Student: The target is a dienelactone hydrolase from Bacillaceae: MNNCEVQNTTILVIHEIYGINNHIKDICNNLKESGFTVICPNLLGKTENFCYEDENKAYRHFVDMIGFEFAADQIITLAKELRSSSSNFYILGFSIGATIAWLCSKYNRLFDGVIGFYGSRIRDYLEVIPQCETLLFFPMKEKSFDPDIIINKLNTKNMTQIIQVEGVHGFTDQSTPYYDQASSEYCYQEMFDFILKQNHKKRNKRKLNNQS

The starting binder is a nanobody: QVQLVESGGGSVQAGGSLRLSCAASGSTLFILDMGWFRQAPGKEREGVAALNKVLRYQYYANSVKGRFTVSLDNAKNTVYLQMNSLKPEDTALYYCAASTFGIGDGLDESDFDYWGQGTQVTVSA

This is the structural model for those sequences.
């Protein structure tokens, strides 16, 4: 990765229903090793994560005690404080975190890009109109709904790119039987290319304005 | 680069109070969690209290819950530990710690990237 292009780039990472577990920590550490500044807030409101076997309990805790819209409001408040400290600023979310990131995409001049992995509940917020480039990854199969339905609706939105890969919900998580290495590696490469492309585009736009 | 400087330690009698301060300087805008650890003679270092900036969530070890209060002065980048009803078993070297991650799975010292030098608290019977 070109160090100049990741320098002063911040990625705000939003965790899954389980909290900041080994999966999320590994993602954040890999991004730090690539040269990004990484911020990952705890949105469970407590210091104890949920185990994977407590999926329903974890989901009910998030929905009943926190909520997607409240979580998004908290993230926007944090992002506004951080915006001025970074030349390039991205939000990256997984599962519920992807839906939170999607909700944040409606704010102008806040993020340079929004990236979401398997944000199945984005289907509940299709009225959102992204104000920045948005990259969403979906698996071929989901347990409770057909991803093609949400993808068809999202493909009509400006600034929204959809990439669909083999696997199921959680295909990036090495700690589970749902892990798909080929799909995970492909999506991370596409994400890095997306970030670099947006950083170059922003730099070129700044050069053209200075020539005026 | 974050630098943490503790102050406010000292000696008190059992039942007394102390307030520890930890001033953060440097690249502090990205700090999400700040907390207090302590190490008593002959024991492992343990988490005492922590504060998460985003949801303002506070954590307290069971041994100090109801007696200690953690708070933050965001304008000064300073976290405080108000310690009331002190007991001899609270005698320890108290460390301030900070992380750019939100705290998960309890207070694990491996999740904190920045540490102060510590301030001594001694509680006499």
């Amino acid at each position: 990765m070109n160090n100049c292009e990741v320098q002063n780039t911040t990625i705000l990472v939003i965790h899954e229903i389980y909290g900041i577990n080994n999966h999320i920590k590994d993602i954040c550490n890999n991004l730090k090793e690539s040269g990004f500044t990484v911020i990952c807030p705890n949105l469970l409101g407590k210091t104890e994560n949920f185990c994977y076997e407590d999926e329903n309990k974890a989901y009910r805790h998030f929905v009943d005690m926190i909520g997607f819209e409240f979580a998004a409001d908290q993230i926007i408040t944090l992002a506004k404080e951080l915006r001025s400290s970074s030349s390039n600023f991205y939000i990256l979310g997984f599962s519920i975190g992807a839906t939170i990131a999607w909700l944040c995409s409606k704010y102008n001049r806040l993020f340079d890009g929004v990236i979401g992995f398997y944000g199945s509940r984005i289907r509940d917020y299709l009225e959102v109109i992204p104000q920045c480039e948005t990259l969403l990854f979906f698996p071929m199969k989901e347990k409770s709904f057909d991803p093609d339905i949400i993808i068809n609706k999202l493909n009509t939105k400006n600034m929204t790119q959809i990439i669909q890969v083999e696997g199921v919900h959680g295909f990036t998580d090495q700690s589970t039987p749902y892990y798909d290495q080929a799909s995970s590696e492909y999506c991370y490469q596409e994400m890095f290319d997306f970030i670099l492309k947006q950083n170059h585009k922003k730099r070129n736009k700044r050069k053209l304005n200075n020539q005026s | 680069q974050v630098q943490l400087v503790e102050s406010g330690g000292g000696s008190v009698q059992a039942g007394g109070s102390l307030r520890l301060s930890c001033a953060a300087s440097g690249s502090t805008l990205f700090i999400l969690d700040m907390g207090w650890f302590r190490q008593a003679p002959g024991k492992e270092r343990e988490g005492v209290a922590a504060l998460n900036k985003v949801l303002r969530y506070q954590y307290y070890a069971n041994s100090v819950k109801g007696r200690f209060t953690v708070s933050l002065d965001n304008a000064k980048n300073t976290v405080y530990l108000q310690m009331n009803s002190l007991k001899p078993e609270d005698t320890a070297l108290y460390y301030c710690a900070a992380s750019t991650f939100g705290i998960g799975d309890g207070l694990d010292e491996s999740d904190f990237d920045y540490w102060g030098q510590g301030t001594q608290v001694t509680v006499s019977a």

Where do they meet?

Tutor: Around the target strand from Thr37 to Ile39, the following loop through Asn49, and the neighbouring helices. The binder's CDR1 covers a hydrophobic patch around target Ile39, CDR2 lies against the loop, and CDR3 forms backbone hydrogen bonds along it. Numbering is sequential along each chain, with no antibody scheme. All structures and outcomes here come from computed predictions, not measurements.

Student: Binder Tyr57 in CDR2 rests on target Gly45, Lys46 and Thr47. What is the expected binding outcome of p.Tyr57Arg?

Tutor: Probably greatly diminished binding, so the starting design remains the reference, our best so far. The variant cannot be placed reliably, leaving no contacts to interpret. Perhaps a flexible, charged chain is a poor substitute for a flat ring on this loop.

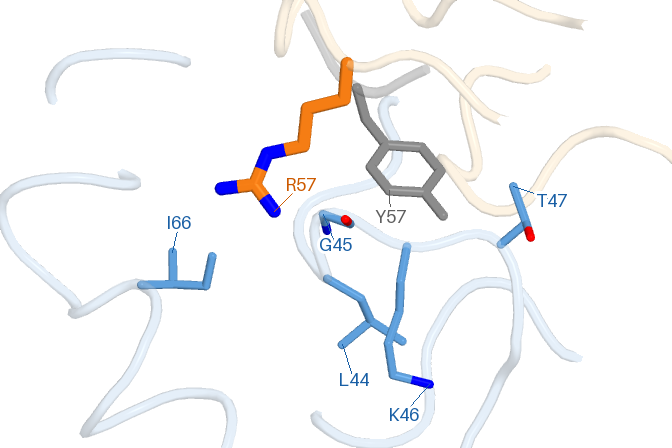
Close-up of p.Tyr57Arg laid onto the earlier design's pose, with the old side chain gray, the new one orange, and target residues including Gly45, Lys46 and Thr47 blue. Throughout, dashed lines are the polar contacts of just the one model drawn; a bond that most other predictions lack is treated as absent in the text.

Student: In CDR3, Phe101 touches target Cys28 and Lys32, while Gly102 pairs with the backbone of target Cys40. Is the variant with p.Phe101Ile and p.Gly102Ser a stronger binder than the reference?

Tutor: Yes, it is predicted to be stronger, and both substitutions carry forward. Each position keeps its contacts. Ile101 adds target Cys40, while Ser102 packs against target Pro41 and Asn42 and hydrogen-bonds to the latter's backbone. A closer CDR3 fit may outweigh some packing lost in CDR1 and CDR2, though neither substitution can be credited alone.

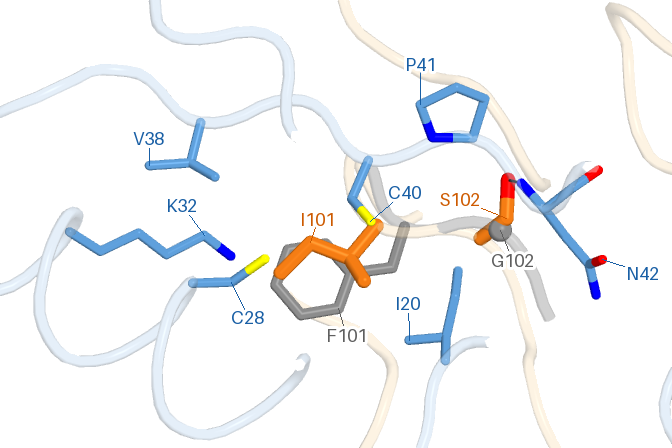
Close-up of p.Phe101Ile and p.Gly102Ser with target Cys28, Lys32, Cys40, Pro41 and Asn42.

Student: Binder Leu29 grazes target Leu82 and Ser85, and Ile101 sits against target Cys28, Lys32 and Cys40. Do p.Leu29Asn and p.Ile101Tyr make a stronger or weaker binder?

Tutor: Much weaker, by prediction, and no dependable pose emerges. Tyrosine may crowd the space that isoleucine fits, but the polar Asn29 could also be responsible.

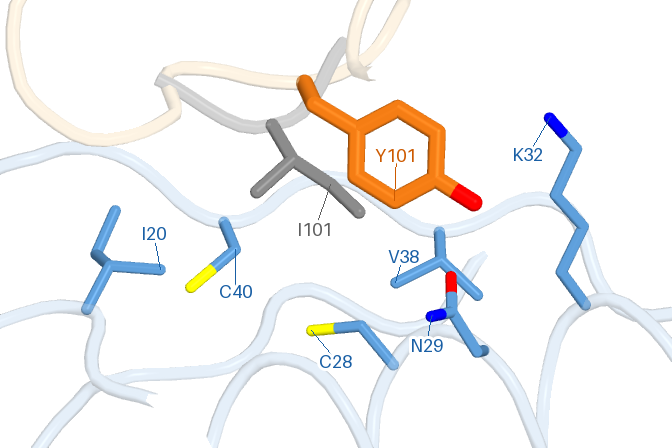
Close-up of p.Ile101Tyr with target Cys28, Lys32, Val38 and Cys40.

Student: Binder Val54 in CDR2 only brushes target Leu78. Does p.Val54Phe tend to improve or spoil binding?

Tutor: It tends to improve predicted binding, and this variant becomes the reference. Phe54 reaches target Pro41, Leu43, Gln74 and Leu78, and the binder's Leu55 and Tyr57 gain packing on the loop. The larger ring probably fills a mostly hydrophobic space between loop and helix that valine is too short to occupy.

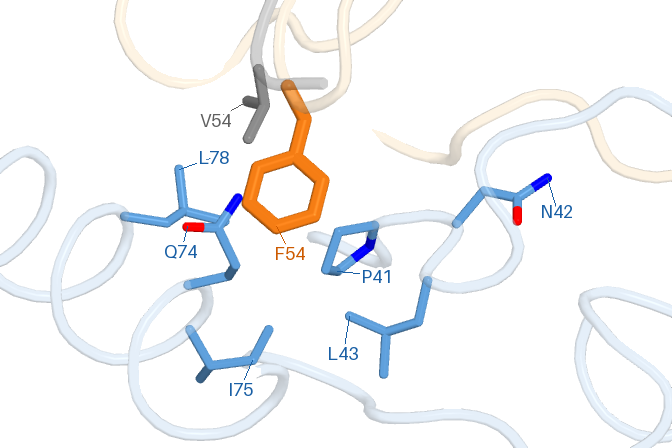
Close-up of p.Val54Phe with target Pro41, Leu43, Gln74 and Leu78.

Student: Binder Phe30 covers target Thr37, Ile39, Leu82 and Ser85. Binder Asp105 touches target Asn49 and hydrogen-bonds to its backbone. Will the target be bound less tightly after p.Phe30Leu and p.Asp105Ser?

Tutor: Yes, far less tightly in the prediction. Leu30 keeps target Thr37 and Ile39 but falls short of Leu82 and Ser85. Ser105 exchanges the target Asn49 contacts for a backbone bond to Thr47. Both side chains are smaller, and either loss of reach could matter.

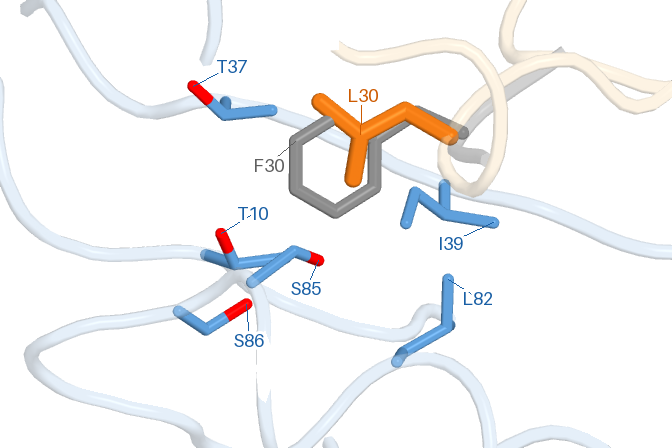
Close-up of p.Phe30Leu with target Thr37, Ile39, Leu82 and Ser85.

Student: In the reference, Phe30 spans that same patch, while Tyr57 hydrogen-bonds to target Asn42 and lies against it and Gly45 through Thr47. Summarise the binding consequence of p.Phe30Ser with p.Tyr57Arg.

Tutor: Sharply reduced binding is expected. Ser30 retains only target Ile39, and Arg57 hardly meets target Gly45 and Lys46. Losing both aromatic surfaces probably costs packing, although the arginine is already damaging alone, so serine's share is unclear.

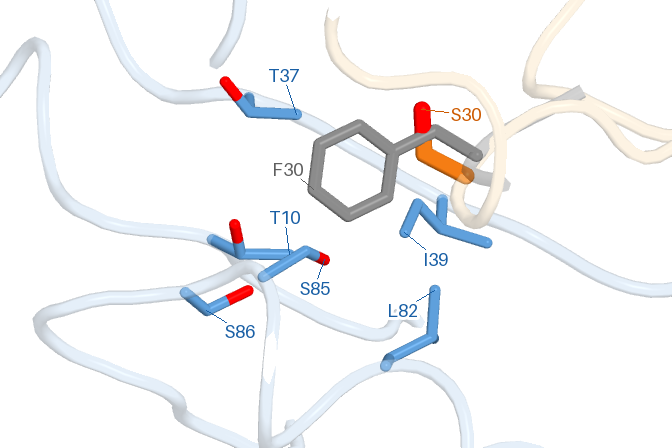
Close-up of p.Phe30Ser with target Thr37, Ile39, Leu82 and Ser85.

Student: Binder Met34 has no consistent target contact. Binder Ile103 touches target Thr47, and its backbone bonds to target Asn42. What is the expected outcome of p.Met34Val with p.Ile103Pro?

Tutor: Probably improved binding, and both enter the reference. Val34 also makes no lasting contact, and Pro103 keeps the bond to target Asn42 but leaves Thr47. Elsewhere, binder Leu32, Phe54 and Leu55 gain target Cys40, Ile75 and Gln74 respectively, while CDR2 loses some loop packing. The local contacts don't explain the gain; proline may stiffen CDR3 in a suitable shape.

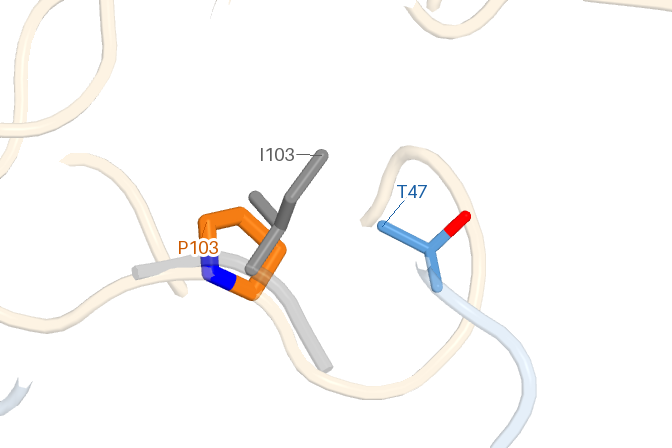
Close-up of p.Ile103Pro with target Thr47.

Student: Binder Leu32 in CDR1 nestles among target Ile39, Cys40, Pro41 and Leu78. Is the p.Leu32Phe variant a stronger binder than the reference?

Tutor: No, it is predicted to be much weaker, with no trustworthy placement on the target. Leucine seems to fill this space already, leaving too little room for a rigid ring, however hydrophobic.

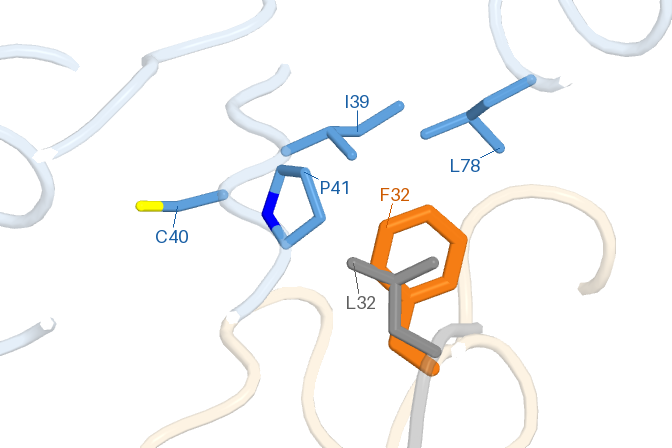
Close-up of p.Leu32Phe with target Ile39, Cys40, Pro41 and Leu78.

Student: Binder Pro103 bonds through its backbone to target Asn42. Is the reversion p.Pro103Ile stronger or weaker than the reference?

Tutor: Weaker, as modelled, so proline stays. Ile103 regains target Thr47 and CDR2 recovers loop contacts, but binder Leu32 loses target Cys40 and Leu78, and binder Phe54 loses target Ile75. Because Val34 remains, this isolates a benefit from proline, possibly through seating the binder better on the hydrophobic patch.

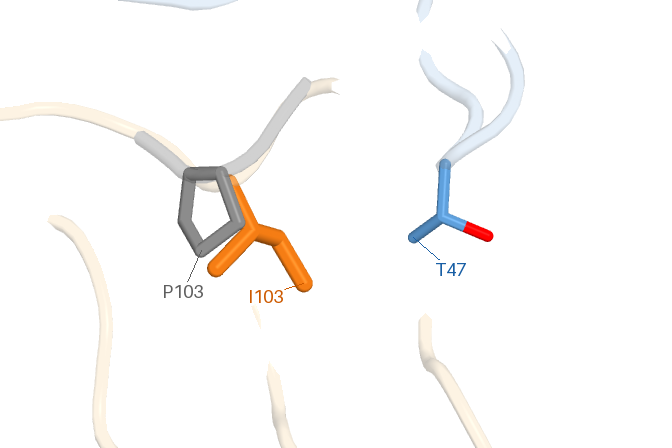
Close-up of p.Pro103Ile with target Thr47.

Student: Binder Thr100 hydrogen-bonds to the backbones of target Val38 and Cys40. Binder Ser102 also pairs with target Cys40 and touches Pro41 and Asn42. Do p.Thr100Tyr and p.Ser102Val tend to improve or spoil binding?

Tutor: They tend to spoil it severely, according to the prediction, and the pose becomes uncertain. Where two backbones run this close, small hydroxyl-bearing residues probably fit better than bulkier ones. The two effects cannot be separated here.

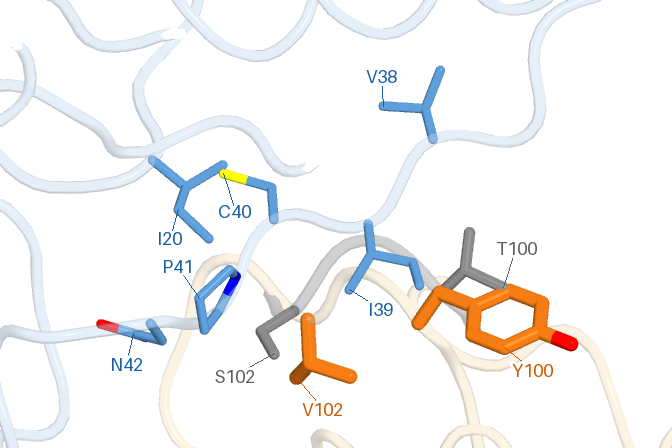
Close-up of p.Thr100Tyr and p.Ser102Val with target Val38 through Asn42.

Student: Binder Tyr57 now hydrogen-bonds to target Asn42 and lies on Gly45 and Lys46. Will the target be bound less tightly after p.Tyr57Leu?

Tutor: Yes, it is expected to be bound far less tightly. Leu57 loses the hydrogen bond and only skims target Gly45 and Lys46. Since arginine also fares poorly, the site seems to favor tyrosine's combination of a broad ring and a hydroxyl.

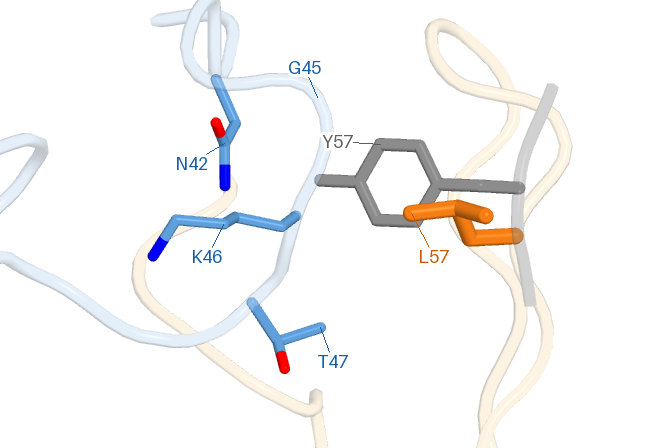
Close-up of p.Tyr57Leu with target Asn42, Gly45, Lys46 and Thr47.

Student: Binder Ser102 pairs with target Cys40 and sits against Pro41 and Asn42. Summarise the binding consequence of p.Ser102Tyr.

Tutor: Greatly reduced predicted binding, without a credible pose. This time position 102 changes alone, supporting the idea that a large side chain there prevents the backbones from approaching each other.

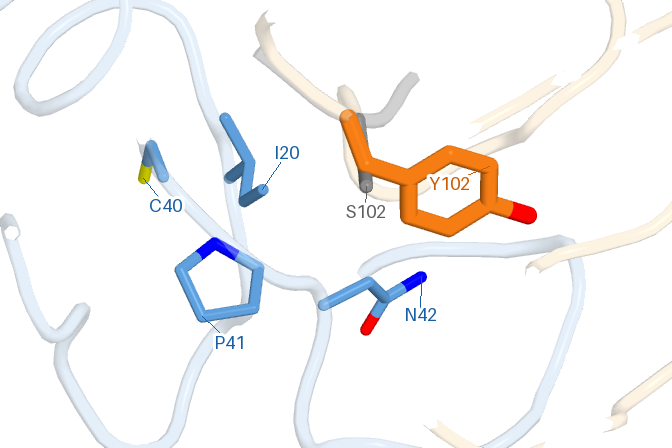
Close-up of p.Ser102Tyr with target Ile20, Cys40, Pro41 and Asn42.

Student: Binder Phe30 still covers target Thr37, Ile39, Leu82 and Ser85, and binder Tyr57 meets target Asn42, Gly45 and Lys46. What is expected from p.Phe30Ser with p.Tyr57Arg in the present reference?

Tutor: Probably greatly diminished binding again. Ser30 holds only target Ile39. Arg57 now touches target Gly45 and hydrogen-bonds to its backbone, but this apparently cannot replace the lost aromatic packing and the bond to target Asn42.

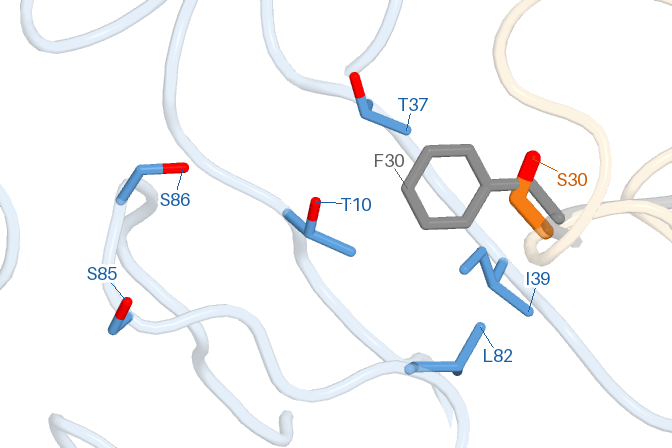
Close-up of p.Phe30Ser with target Thr10, Thr37, Ile39, Leu82 and Ser85.

Student: Binder Tyr59 in CDR2 leans on target Thr47. Is the p.Tyr59Asn variant a stronger binder than the reference?

Tutor: No, it is computed to be much weaker. Asn59 makes no persistent contact, and binder Leu32, Phe54 and Leu55 lose target Leu78, Ile75 and Leu43 respectively. Although other contacts appear, this suggests that the ring helps position the binder well beyond its own small footprint.

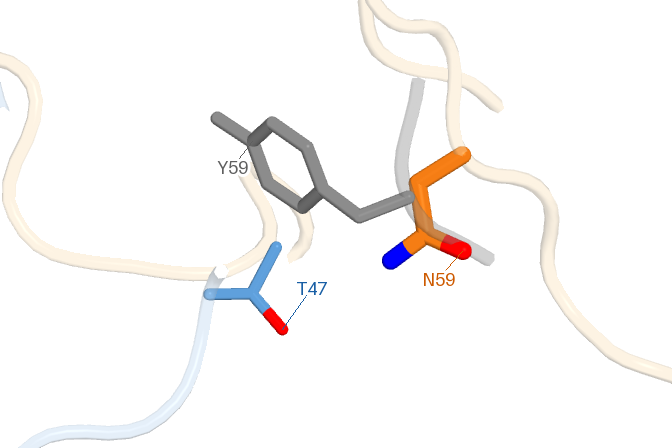
Close-up of p.Tyr59Asn with target Thr47.

Student: Binder Gly104 makes backbone bonds with target Glu48 and Asn49, and binder Asp113 forms a salt bridge with target Lys32. Is the variant with p.Gly104His and p.Asp113Gln stronger or weaker?

Tutor: Weaker, by prediction. His104 touches and hydrogen-bonds to target Asn49, but the backbone pairing goes, and neutral Gln113 scarcely reaches target Lys32. The cost could come from losing glycine's conformational freedom, the charge pair, or both.

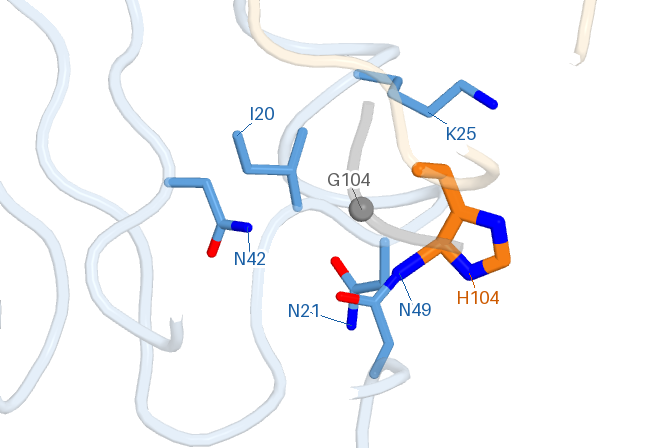
Close-up of p.Gly104His with target Ile20, Lys25, Asn42 and Asn49.

Student: Binder Leu32 contacts target Ile39, Cys40, Pro41 and Leu78, while binder Asp111 forms a salt bridge with target Lys25. Do p.Leu32Val and p.Asp111Glu tend to improve or spoil binding?

Tutor: They tend to spoil predicted binding badly. Glu111 preserves the bridge, but Val32 keeps only target Pro41, and binder Pro103 and Gly104 lose their backbone bonds. Valine's short reach is a plausible cause, though the longer glutamate might also displace CDR3.

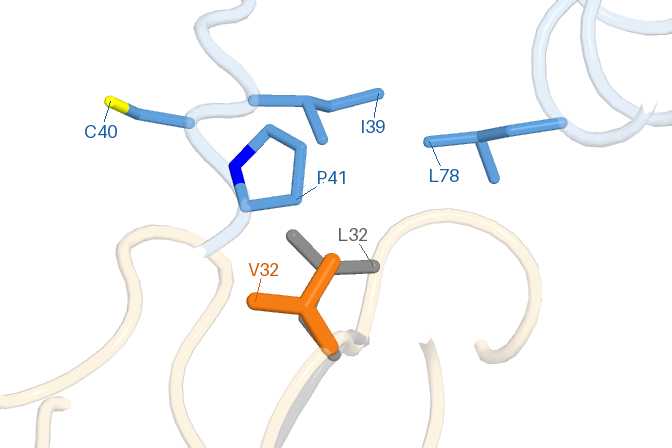
Close-up of p.Leu32Val with target Ile39, Cys40, Pro41 and Leu78.

Student: Starting from those same contacts of binder Leu32 and Asp111, will the target be bound less tightly after p.Leu32Ile and p.Asp111Ile?

Tutor: Yes, far less tightly, as modelled. Ile32 keeps target Ile39 and Pro41 but misses Cys40 and Leu78. Ile111 merely rests against target Lys25, which now pairs with binder Asp108. Altered branching at position 32 or the missing charge at 111 could each contribute.

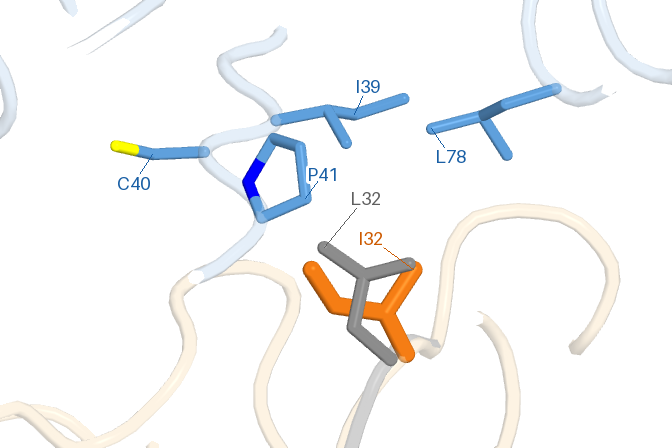
Close-up of p.Leu32Ile with target Ile39, Cys40, Pro41 and Leu78.

Student: Which design is best overall?

Tutor: The reference carrying p.Met34Val, p.Val54Phe, p.Phe101Ile, p.Gly102Ser and p.Ile103Pro. It is predicted to bind far better than the start, with a confidently modelled interface. Its sequence is: QVQLVESGGGSVQAGGSLRLSCAASGSTLFILDVGWFRQAPGKEREGVAALNKFLRYQYYANSVKGRFTVSLDNAKNTVYLQMNSLKPEDTALYYCAASTISPGDGLDESDFDYWGQGTQVTVSA

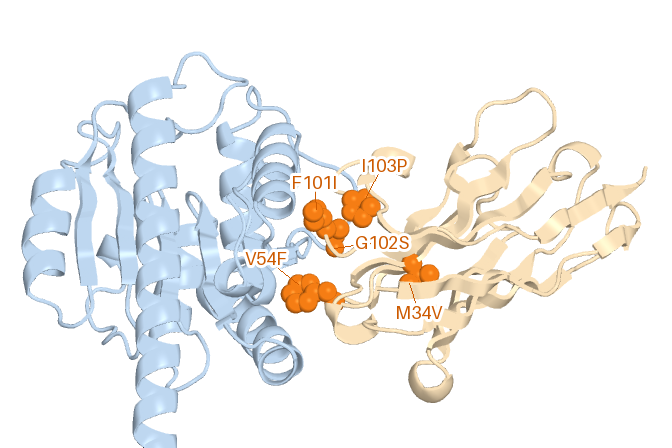
The whole final complex, with the target pale blue, the binder pale orange, and side chains that differ from the start as orange spheres.

Student: What does this target want from a binder?

Tutor: The predictions favor well-fitted hydrophobic side chains between its strand, loop and helix: binder Phe30 spanning target Ile39 and Leu82, with binder Leu32 and Phe54 against target Pro41 and Leu78. Along the target loop from Asn42 to Thr47, they favor tyrosines at binder positions 57 and 59.

In CDR3, they favor close backbone pairing, with small Thr100 and Ser102, aliphatic Ile101, rigid Pro103 and flexible Gly104. Binder Asp111 and Asp113 complement target Lys25 and Lys32. The evidence is firmest at binder positions 32, 54, 57, 59, 102 and 103, each changed alone in some variant.

They disfavor bulky rings at binder positions 32 and 102, arginine or leucine at 57, and asparagine at 59. Variants that shrink Phe30 also fare poorly, though always alongside another substitution. Extra bulk appears useful where there is space to fill, as at position 54.